# Designing an antibody Fv against ComN

The starting design is an antibody Fv modelled against a helical surface of ComN, a post-transcriptional regulator from Bacillus subtilis. All structures and outcomes here are computed, and none comes from an assay.

ComN sequence: MEKHPADLYKDHVRPFLYSKLEEFKILGYDDVELESLWSYLTDKKWKKKTELSIYELASDILSVKIGEFMNYATVESFKTSNWLGSEEGQEALEELLR

Starting Fv: VH: EVQLVQSGAEVKKPGESLKISCKGSGYTFTDYSIGWVRQMPGKGLEWMGDINPGDSEAYYSEKFKVQVTISADKSISTAYLQWSSLKASDTAMYYCARINPRSFNTLDYWGQGTLVTVSS VL: DIVMTQTPLSLSVTPGQPASISCRSSQSLSLLGGMTFLHWYLQKPGQSPQLLIYEVSNRFEGVPDRFSGSGSGTDFTLKISRVEAEDVGVYYCMQTLQLPYTFGQGTKVEIK

Structure prediction before any mutation:
């Protein structure tokens, strides 16, 4: 598993991660795991991030939109399925990514 | 009951090594980071750094980065602060404390402190 | 580093009277959604520090309601409505917004 530069600060920004998870819970998504949110941030939001300050990391965390996160999480869950190898699975993936 | 119990007072000479300990009980040790705080004689509190005992990742304040090593052994619920070569200026009280992310990374429970005296 | 400045550095209070301690940070401790990373600790004589107040105004478990905190941005206040003998010690503010975490220099409270 590749380390992301932000991983050094994960525990220090944990209060902001909890705040975002609580926001998701209020919106009806109470089964979101912290590790899933972190993976979204490191894989999508911070893929090219080269400057790491706690303020910027926290601001980015608090700005995450549930729709964009859930879209990412859904795509990731389909990547581990044999279904993705079928024509039907490829069409569904294209619809989700749109 | 959350408790952090530190190792006993130390009297050392300059150049000697030292490793002091902090044992946590009454909670799941790997769920909380442990921070280290220095208090020089008659002075205030200085945050030195912290460690996540779950993955052994440590962070150091720049002031202490090359002077100490922070480590943990989660199998015995213990965190450590160590010096490879003590200086007289390391004479201080050293506290460990539990970092609680649910209370905004406050130090919610503290050890009793370990007095380290370094003198010729 | 965020510098935390406390005033006064020393305070003598008649028992039963109020006390007020100020803490000023060199930059804002508030983020989106109003979260503010300012906390207060008390170190009684011969003891370890103990958490009193977290996030400006929330009393930690077991802390009497005569302790209250207020403030925002860069200016914060700890108040003790009626000082008791057991309140003697050094009070520290602390920020946990940025690394390294930093404390104020402390305010010594004594009974006169």
């Amino acid at each position: 598993m590749e380390k992301h530069p932000a991983d050094l600060y994960k525990d220090h920004v944990r209060p902001f991660l909890y705040s975002k998870l609580e926001e998701f819970k209020i919106l009806g998504y109470d089964d979101v795991e912290l590790e899933s949110l972190w993976s979204y941030l490191t894989d999508k939001k911070w893929k090219k991030k080269t400057e790491l300050s706690i303020y910027e990391l926290a601001s980015d965390i608090l700005s995450v939109k549930i729709g964009e996160f859930m879209n990412y999480a859904t795509v990731e869950s389909f990547k581990t399925s044999n279904w993705l190898g079928s024509e039907e699975g490829q069409e569904a993936l294209e619809e989700l990514l749109r | 009951e959350v408790q952090l119990v530190q190792s006993g007072a130390e009297v050392k000479k300059p150049g000697e090594s030292l490793k002091i300990s902090c044992k946590g009980s009454g909670y799941t040790f790997t769920d909380y980071s442990i921070g280290w705080v220095r208090q020089m004689p008659g002075k205030g509190l200085e945050w030195m750094g912290d460690i996540n005992p779950g993955d052994s990742e440590a962070y150091y304040s720049e002031k202490f980065k090359v002077q100490v090593t922070i480590s943990a052994d989660k199998s015995i619920s213990t965190a450590y602060l160590q010096w490879s070569s003590l200086k007289a200026s390391d004479t201080a009280m050293y506290y460990c404390a539990r970092i609680n992310p649910r209370s905004f990374n406050t130090l919610d429970y503290w050890g009793q402190g370990t007095l380290v005296t370094v003198s010729s | 580093d965020i510098v935390m400045t406390q005033t006064p550095l020393s305070l003598s209070v008649t028992p039963g009277q109020p006390a007020s301690i100020s803490c000023r940070s060199s930059q804002s401790l508030s983020l989106l959604g109003g979260m503010t990373f300012l906390h207060w600790y008390l170190q009684k004589p011969g003891q370890s520090p103990q958490l009193l107040i977290y996030e400006v105004s929330n009393r930690f478990e077991g802390v009497p309601d005569r302790f209250s905190g207020s403030g925002s941005g860069t200016d914060f206040t700890l108040k003790i409505s009626r000082v008791e003998a057991e309140d003697v010690g050094v009070y520290y503010c602390m920020q946990t917004l940025q690394l390294p975490y930093t404390f104020g220099q402390g305010t010594k409270v004594e009974i006169k």

HC and LC mark the binder's heavy and light chains. Numbering is sequential along each chain rather than following an antibody scheme.

In CDR-H2, HC D50 hydrogen-bonds to ComN H12, HC N52 hydrogen-bonds to ComN D11, and HC E57 forms a salt bridge with ComN K3. HC Y59 rests against ComN L8, Y9 and H12, while CDR-H3 covers ComN R14, P15 and Y18. The light chain makes largely hydrophobic contacts, with CDR-L1 around ComN F16, Y55 and L62, and LC L99 against ComN Y9, H12 and I54.

## 1. HC E57I/P101F

The double substitution HC E57I/P101F is predicted to strengthen binding, and this mutant becomes the incumbent, the best design so far. HC I57 gives up the salt bridge to ComN K3 for nonpolar contact with ComN L8. In CDR-H3, HC F101 keeps the proline's contacts with ComN R14 and Y18 and trades P15 for D11. HC N105 also gains a hydrogen bond to the ComN D11 backbone. The new packing may outweigh the lost charge pair, but this mutant cannot show which substitution is responsible.

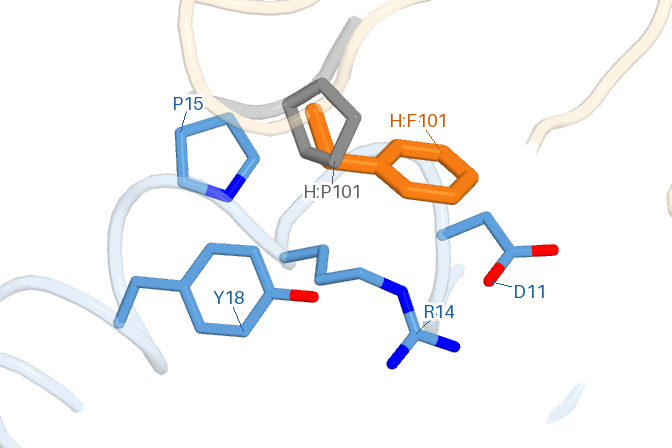
HC P101F beside ComN D11, R14, P15 and Y18, with the old side chain in gray, the new one in orange and target residues in blue. Throughout, dashed lines are the polar contacts of just the one model drawn; only those that persist from model to model count as bonds in the text.

## 2. HC F101E

With HC F101E, predicted affinity falls sharply, and the incumbent stays. The phenylalanine lies against ComN D11, R14 and Y18, whereas the mutant cannot be placed reliably on the target. Glutamate could in principle pair with ComN R14, but lost nonpolar packing and repulsion from ComN D11 plausibly matter more.

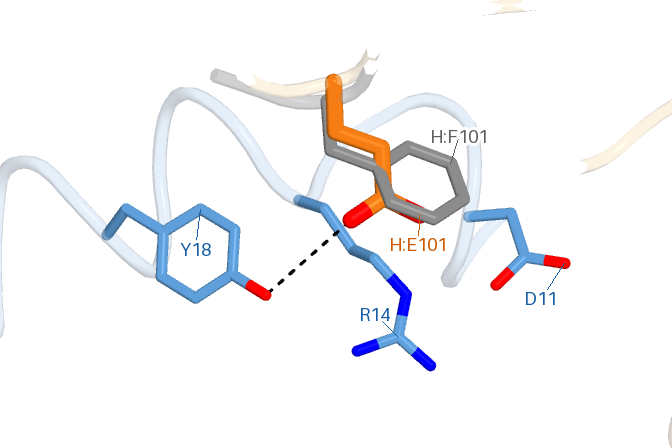
HC F101E with ComN D11, R14 and Y18.

## 3. LC M35L

LC M35L ranks worse and is dropped. The CDR-L1 methionine spans ComN F16, S19 and L62, but leucine reaches only L62. Elsewhere, HC Y59 gains hydrogen bonds to the backbone of ComN L8 and Y9, and LC L32 meets ComN L62, while HC D50, I57 and Y59 lose packing against ComN H12, L8 and Y9, respectively. The longer, unbranched methionine probably fits this surface better, though the heavy-chain shifts may contribute.

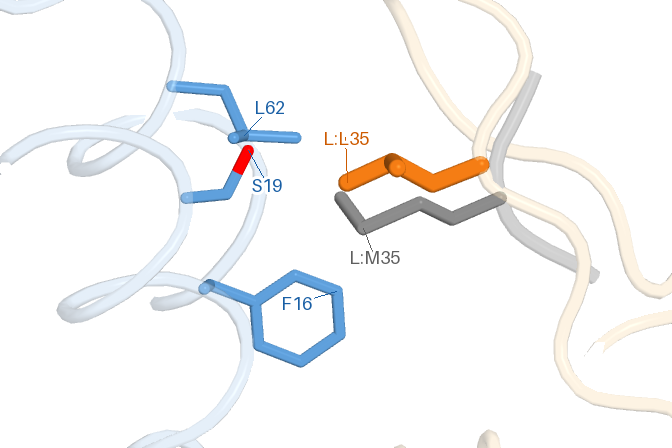
LC M35L with ComN F16, S19 and L62.

## 4. HC Y59Q

HC Y59Q is predicted to be severely damaging, so the tyrosine stays. Its ring contacts ComN L8, Y9 and H12, and with glutamine the model finds no dependable binding arrangement. A flexible polar amide is probably a poor replacement for a broad ring among these aliphatic and aromatic side chains.

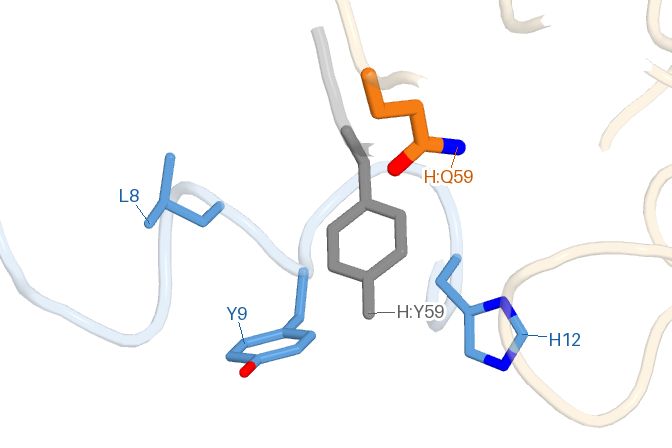
HC Y59Q with ComN L8, Y9 and H12.

## 5. LC L97I

LC L97I leaves predicted affinity about level and is not adopted. The CDR-L3 leucine only grazes ComN F16 and I54. Isoleucine settles against ComN Y55, which also gains a hydrogen bond from the LC S28 backbone. These added contacts bring no clear benefit, a reminder that a fuller interface need not rank higher.

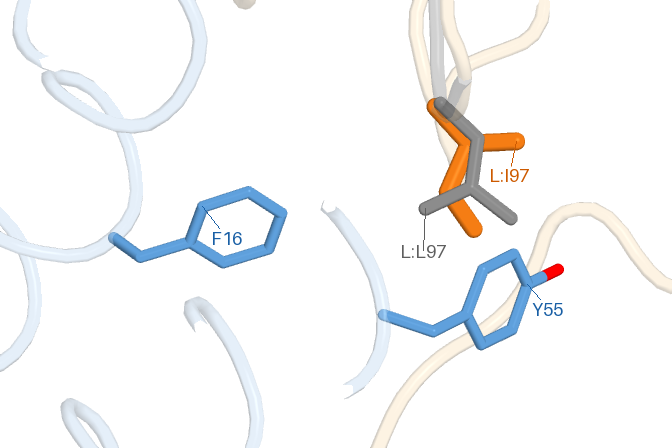
LC L97I with ComN F16 and Y55.

## 6. HC I57Q

HC I57Q is predicted to be tolerated, ranking about even with the incumbent, which keeps isoleucine. Glutamine preserves the contact with ComN L8 and adds hydrogen bonds to the backbone of ComN D7 and L8. Meanwhile, HC Y59 loses its packing against ComN L8 and Y9, and LC M35 loses ComN L62. The gains and losses may cancel, and the position does not appear to require a hydrophobic residue.

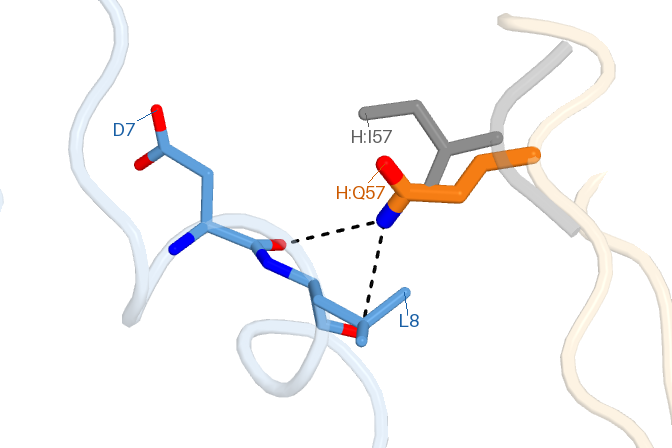
HC I57Q with ComN D7 and L8.

## 7. LC L97M

LC L97M ranks slightly worse and is set aside. Where leucine brushes ComN F16 and I54, methionine brushes only I54, and LC L32 picks up contact with ComN S59. A branched side chain may suit this loop a little better, but such faint contacts do not explain the difference.

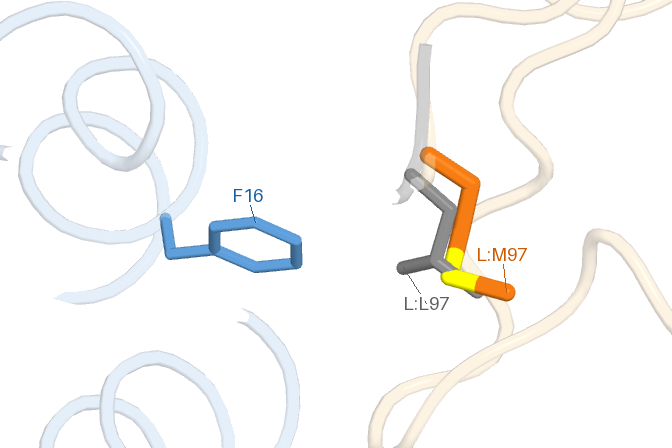
LC L97M with ComN F16.

## 8. HC D50N

HC D50N is predicted to weaken binding greatly, and the incumbent stands. The aspartate both hydrogen-bonds to and lies against ComN H12, while the mutant's position on the target is uncertain. Asparagine is nearly the same size, but it removes the charge and replaces an acceptor oxygen with a donor group. This suggests that the histidine needs a carboxylate partner, and that shape alone is not enough.

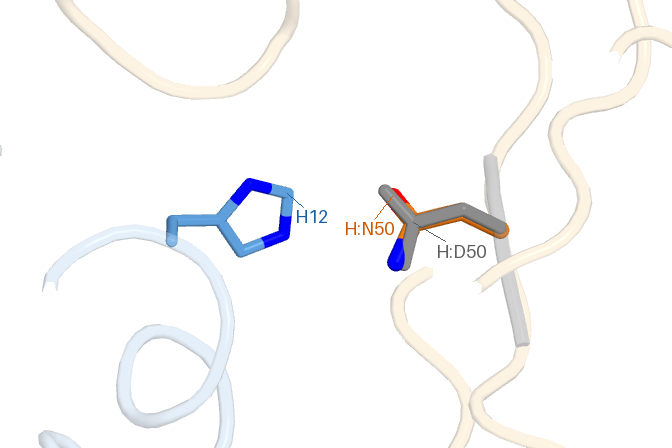
HC D50N with ComN H12, the old binder superimposed on the new pose.

## 9. HC F104L

Predicted affinity rises with HC F104L, which is carried forward. In CDR-H3, phenylalanine hardly reaches ComN P15, whereas leucine sits against it. LC F37 loses its own contact with that proline, and LC M35 loses ComN L62. The smaller, branched side chain seems to fit the proline ring well enough to offset those losses.

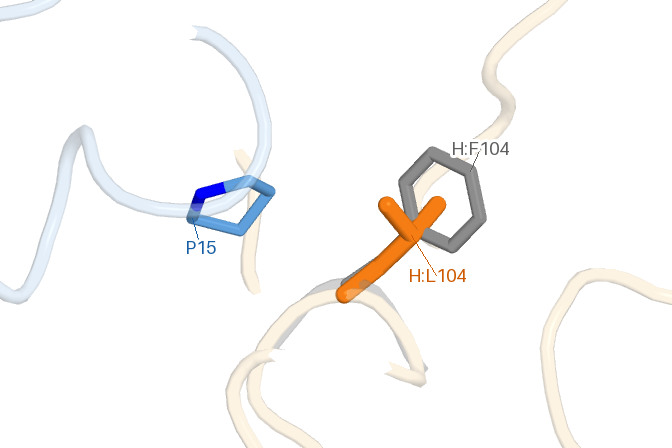
HC F104L with ComN P15.

## 10. HC F101P

The reversion HC F101P ranks about the same as the incumbent, so phenylalanine remains. Proline keeps ComN R14 and Y18 and exchanges D11 for P15. HC S33 and N105 lose their hydrogen bonds to ComN D11, whose negative charge now lies near that of HC D55, while LC M35 regains ComN L62.

Either nonpolar ring apparently serves here. That hints that the gain in mutant 1 owes more to replacing HC E57, although the background has changed and E57I is never tested alone.

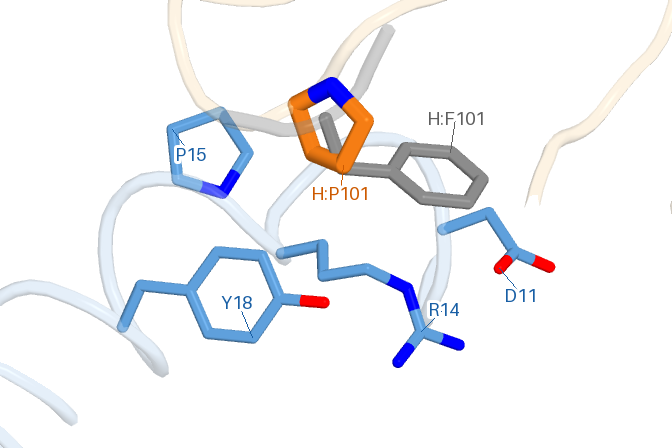
HC F101P with ComN D11, R14, P15 and Y18.

## 11. LC L31F

LC L31F is predicted to be advantageous and joins the incumbent. Leucine at this CDR-L1 position touches ComN F16 and Y55. Phenylalanine keeps both and extends to ComN A58, S59 and L62. The larger ring probably covers more of the mostly hydrophobic patch where these helical segments meet.

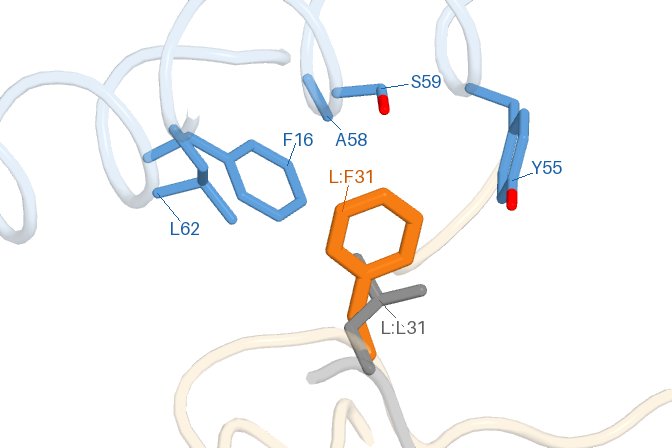
LC L31F with ComN F16, Y55, A58, S59 and L62.

## 12. HC N100H

HC N100H makes little difference to predicted binding and is not kept. Neither asparagine nor histidine holds a lasting contact with ComN. Although the position is in CDR-H3, it seems to play little direct part in recognition.

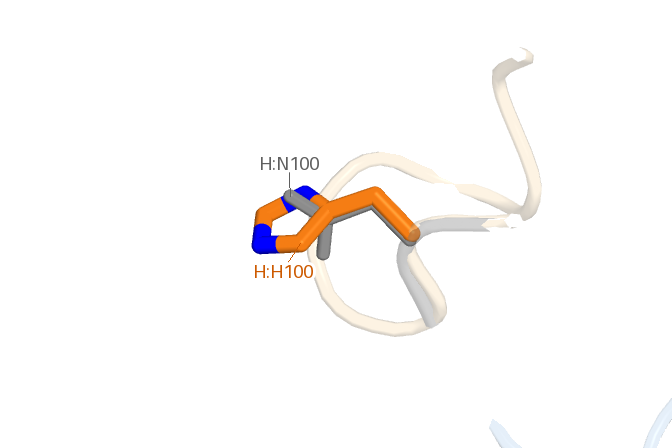
HC N100H, with no ComN residue near enough to be drawn.

## 13. HC Y59T

HC Y59T is predicted to weaken binding, and tyrosine is retained. In this incumbent, the ring packs only against ComN H12. Threonine keeps that contact and hydrogen-bonds to the ComN L8 backbone, and LC Y101 also comes against ComN H12. The contacts alone do not explain the decline, but together with HC Y59Q it suggests a preference for a large aromatic side chain.

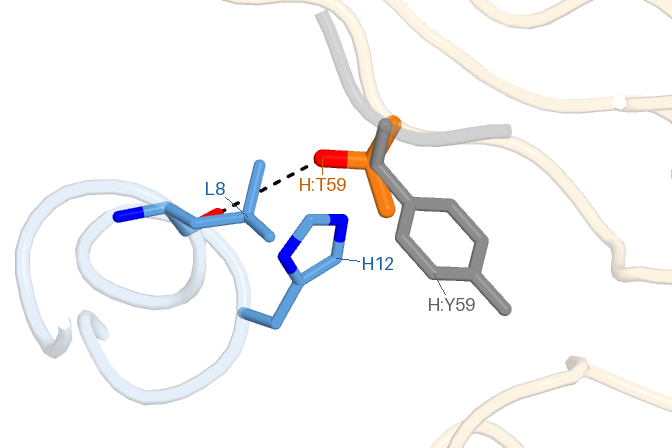
HC Y59T with ComN L8 and H12.

## 14. LC L32G

LC L32G ranks better and becomes the incumbent. Leucine and glycine alike make only glancing contact with ComN L62, but elsewhere in CDR-L1, LC Q27 gains a hydrogen bond to ComN Y55. The benefit is probably indirect: glycine allows backbone shapes that leucine disfavors, which may let the loop settle differently.

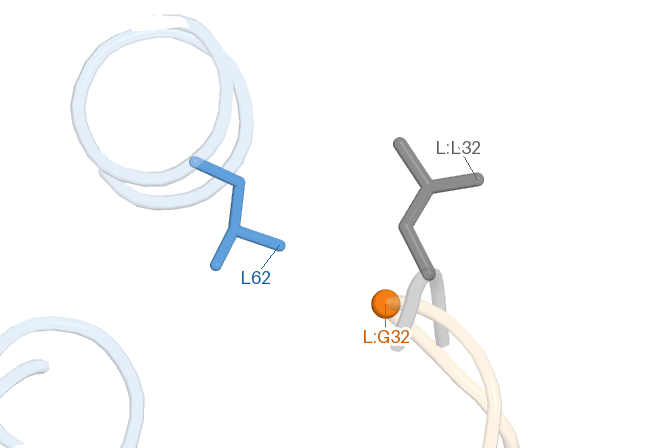
LC L32G with ComN L62.

## The final design

The best design overall is mutant 14, which carries HC E57I/P101F/F104L and LC L31F/L32G. It ranks far better than the starting Fv, and its interface is predicted with confidence.

Final Fv: VH: EVQLVQSGAEVKKPGESLKISCKGSGYTFTDYSIGWVRQMPGKGLEWMGDINPGDSIAYYSEKFKVQVTISADKSISTAYLQWSSLKASDTAMYYCARINFRSLNTLDYWGQGTLVTVSS VL: DIVMTQTPLSLSVTPGQPASISCRSSQSLSFGGGMTFLHWYLQKPGQSPQLLIYEVSNRFEGVPDRFSGSGSGTDFTLKISRVEAEDVGVYYCMQTLQLPYTFGQGTKVEIK

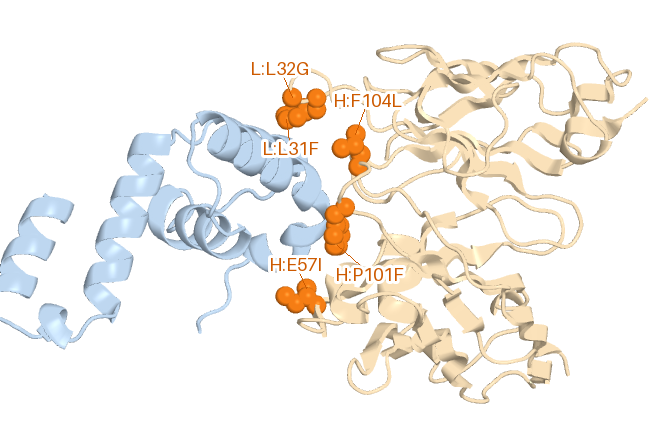
The whole final complex, with ComN in pale blue, the Fv in pale orange and side chains that differ from the start as orange spheres.

## What ComN wants from a binder

Around ComN D11 and H12, the predictions favor specific polar partners. These are a carboxylate at HC 50 for the histidine and hydrogen bonds to ComN D11 from HC S33, N52 and N105, though the latter positions are untested. Beside ComN H12, tyrosine is the preferred residue at HC 59.

Along ComN R14, P15 and Y18, they favor nonpolar packing, with phenylalanine or proline at HC 101 and leucine at HC 104. Next to ComN L8, uncharged isoleucine and glutamine do about equally well at HC 57.

On the patch around ComN F16, Y55 and L62, they favor phenylalanine at LC 31, glycine beside it and the reach of methionine at LC 35. LC F37 and L99 add further hydrophobic contact in the model, while LC 97 and HC 100 respond little to the substitutions tried.

The substitutions predicted to cost most, and so the first to avoid, are a neutral amide at HC 50, glutamine at HC 59 and glutamate at HC 101. Threonine at HC 59 and leucine at LC 35 carry smaller but clear predicted penalties.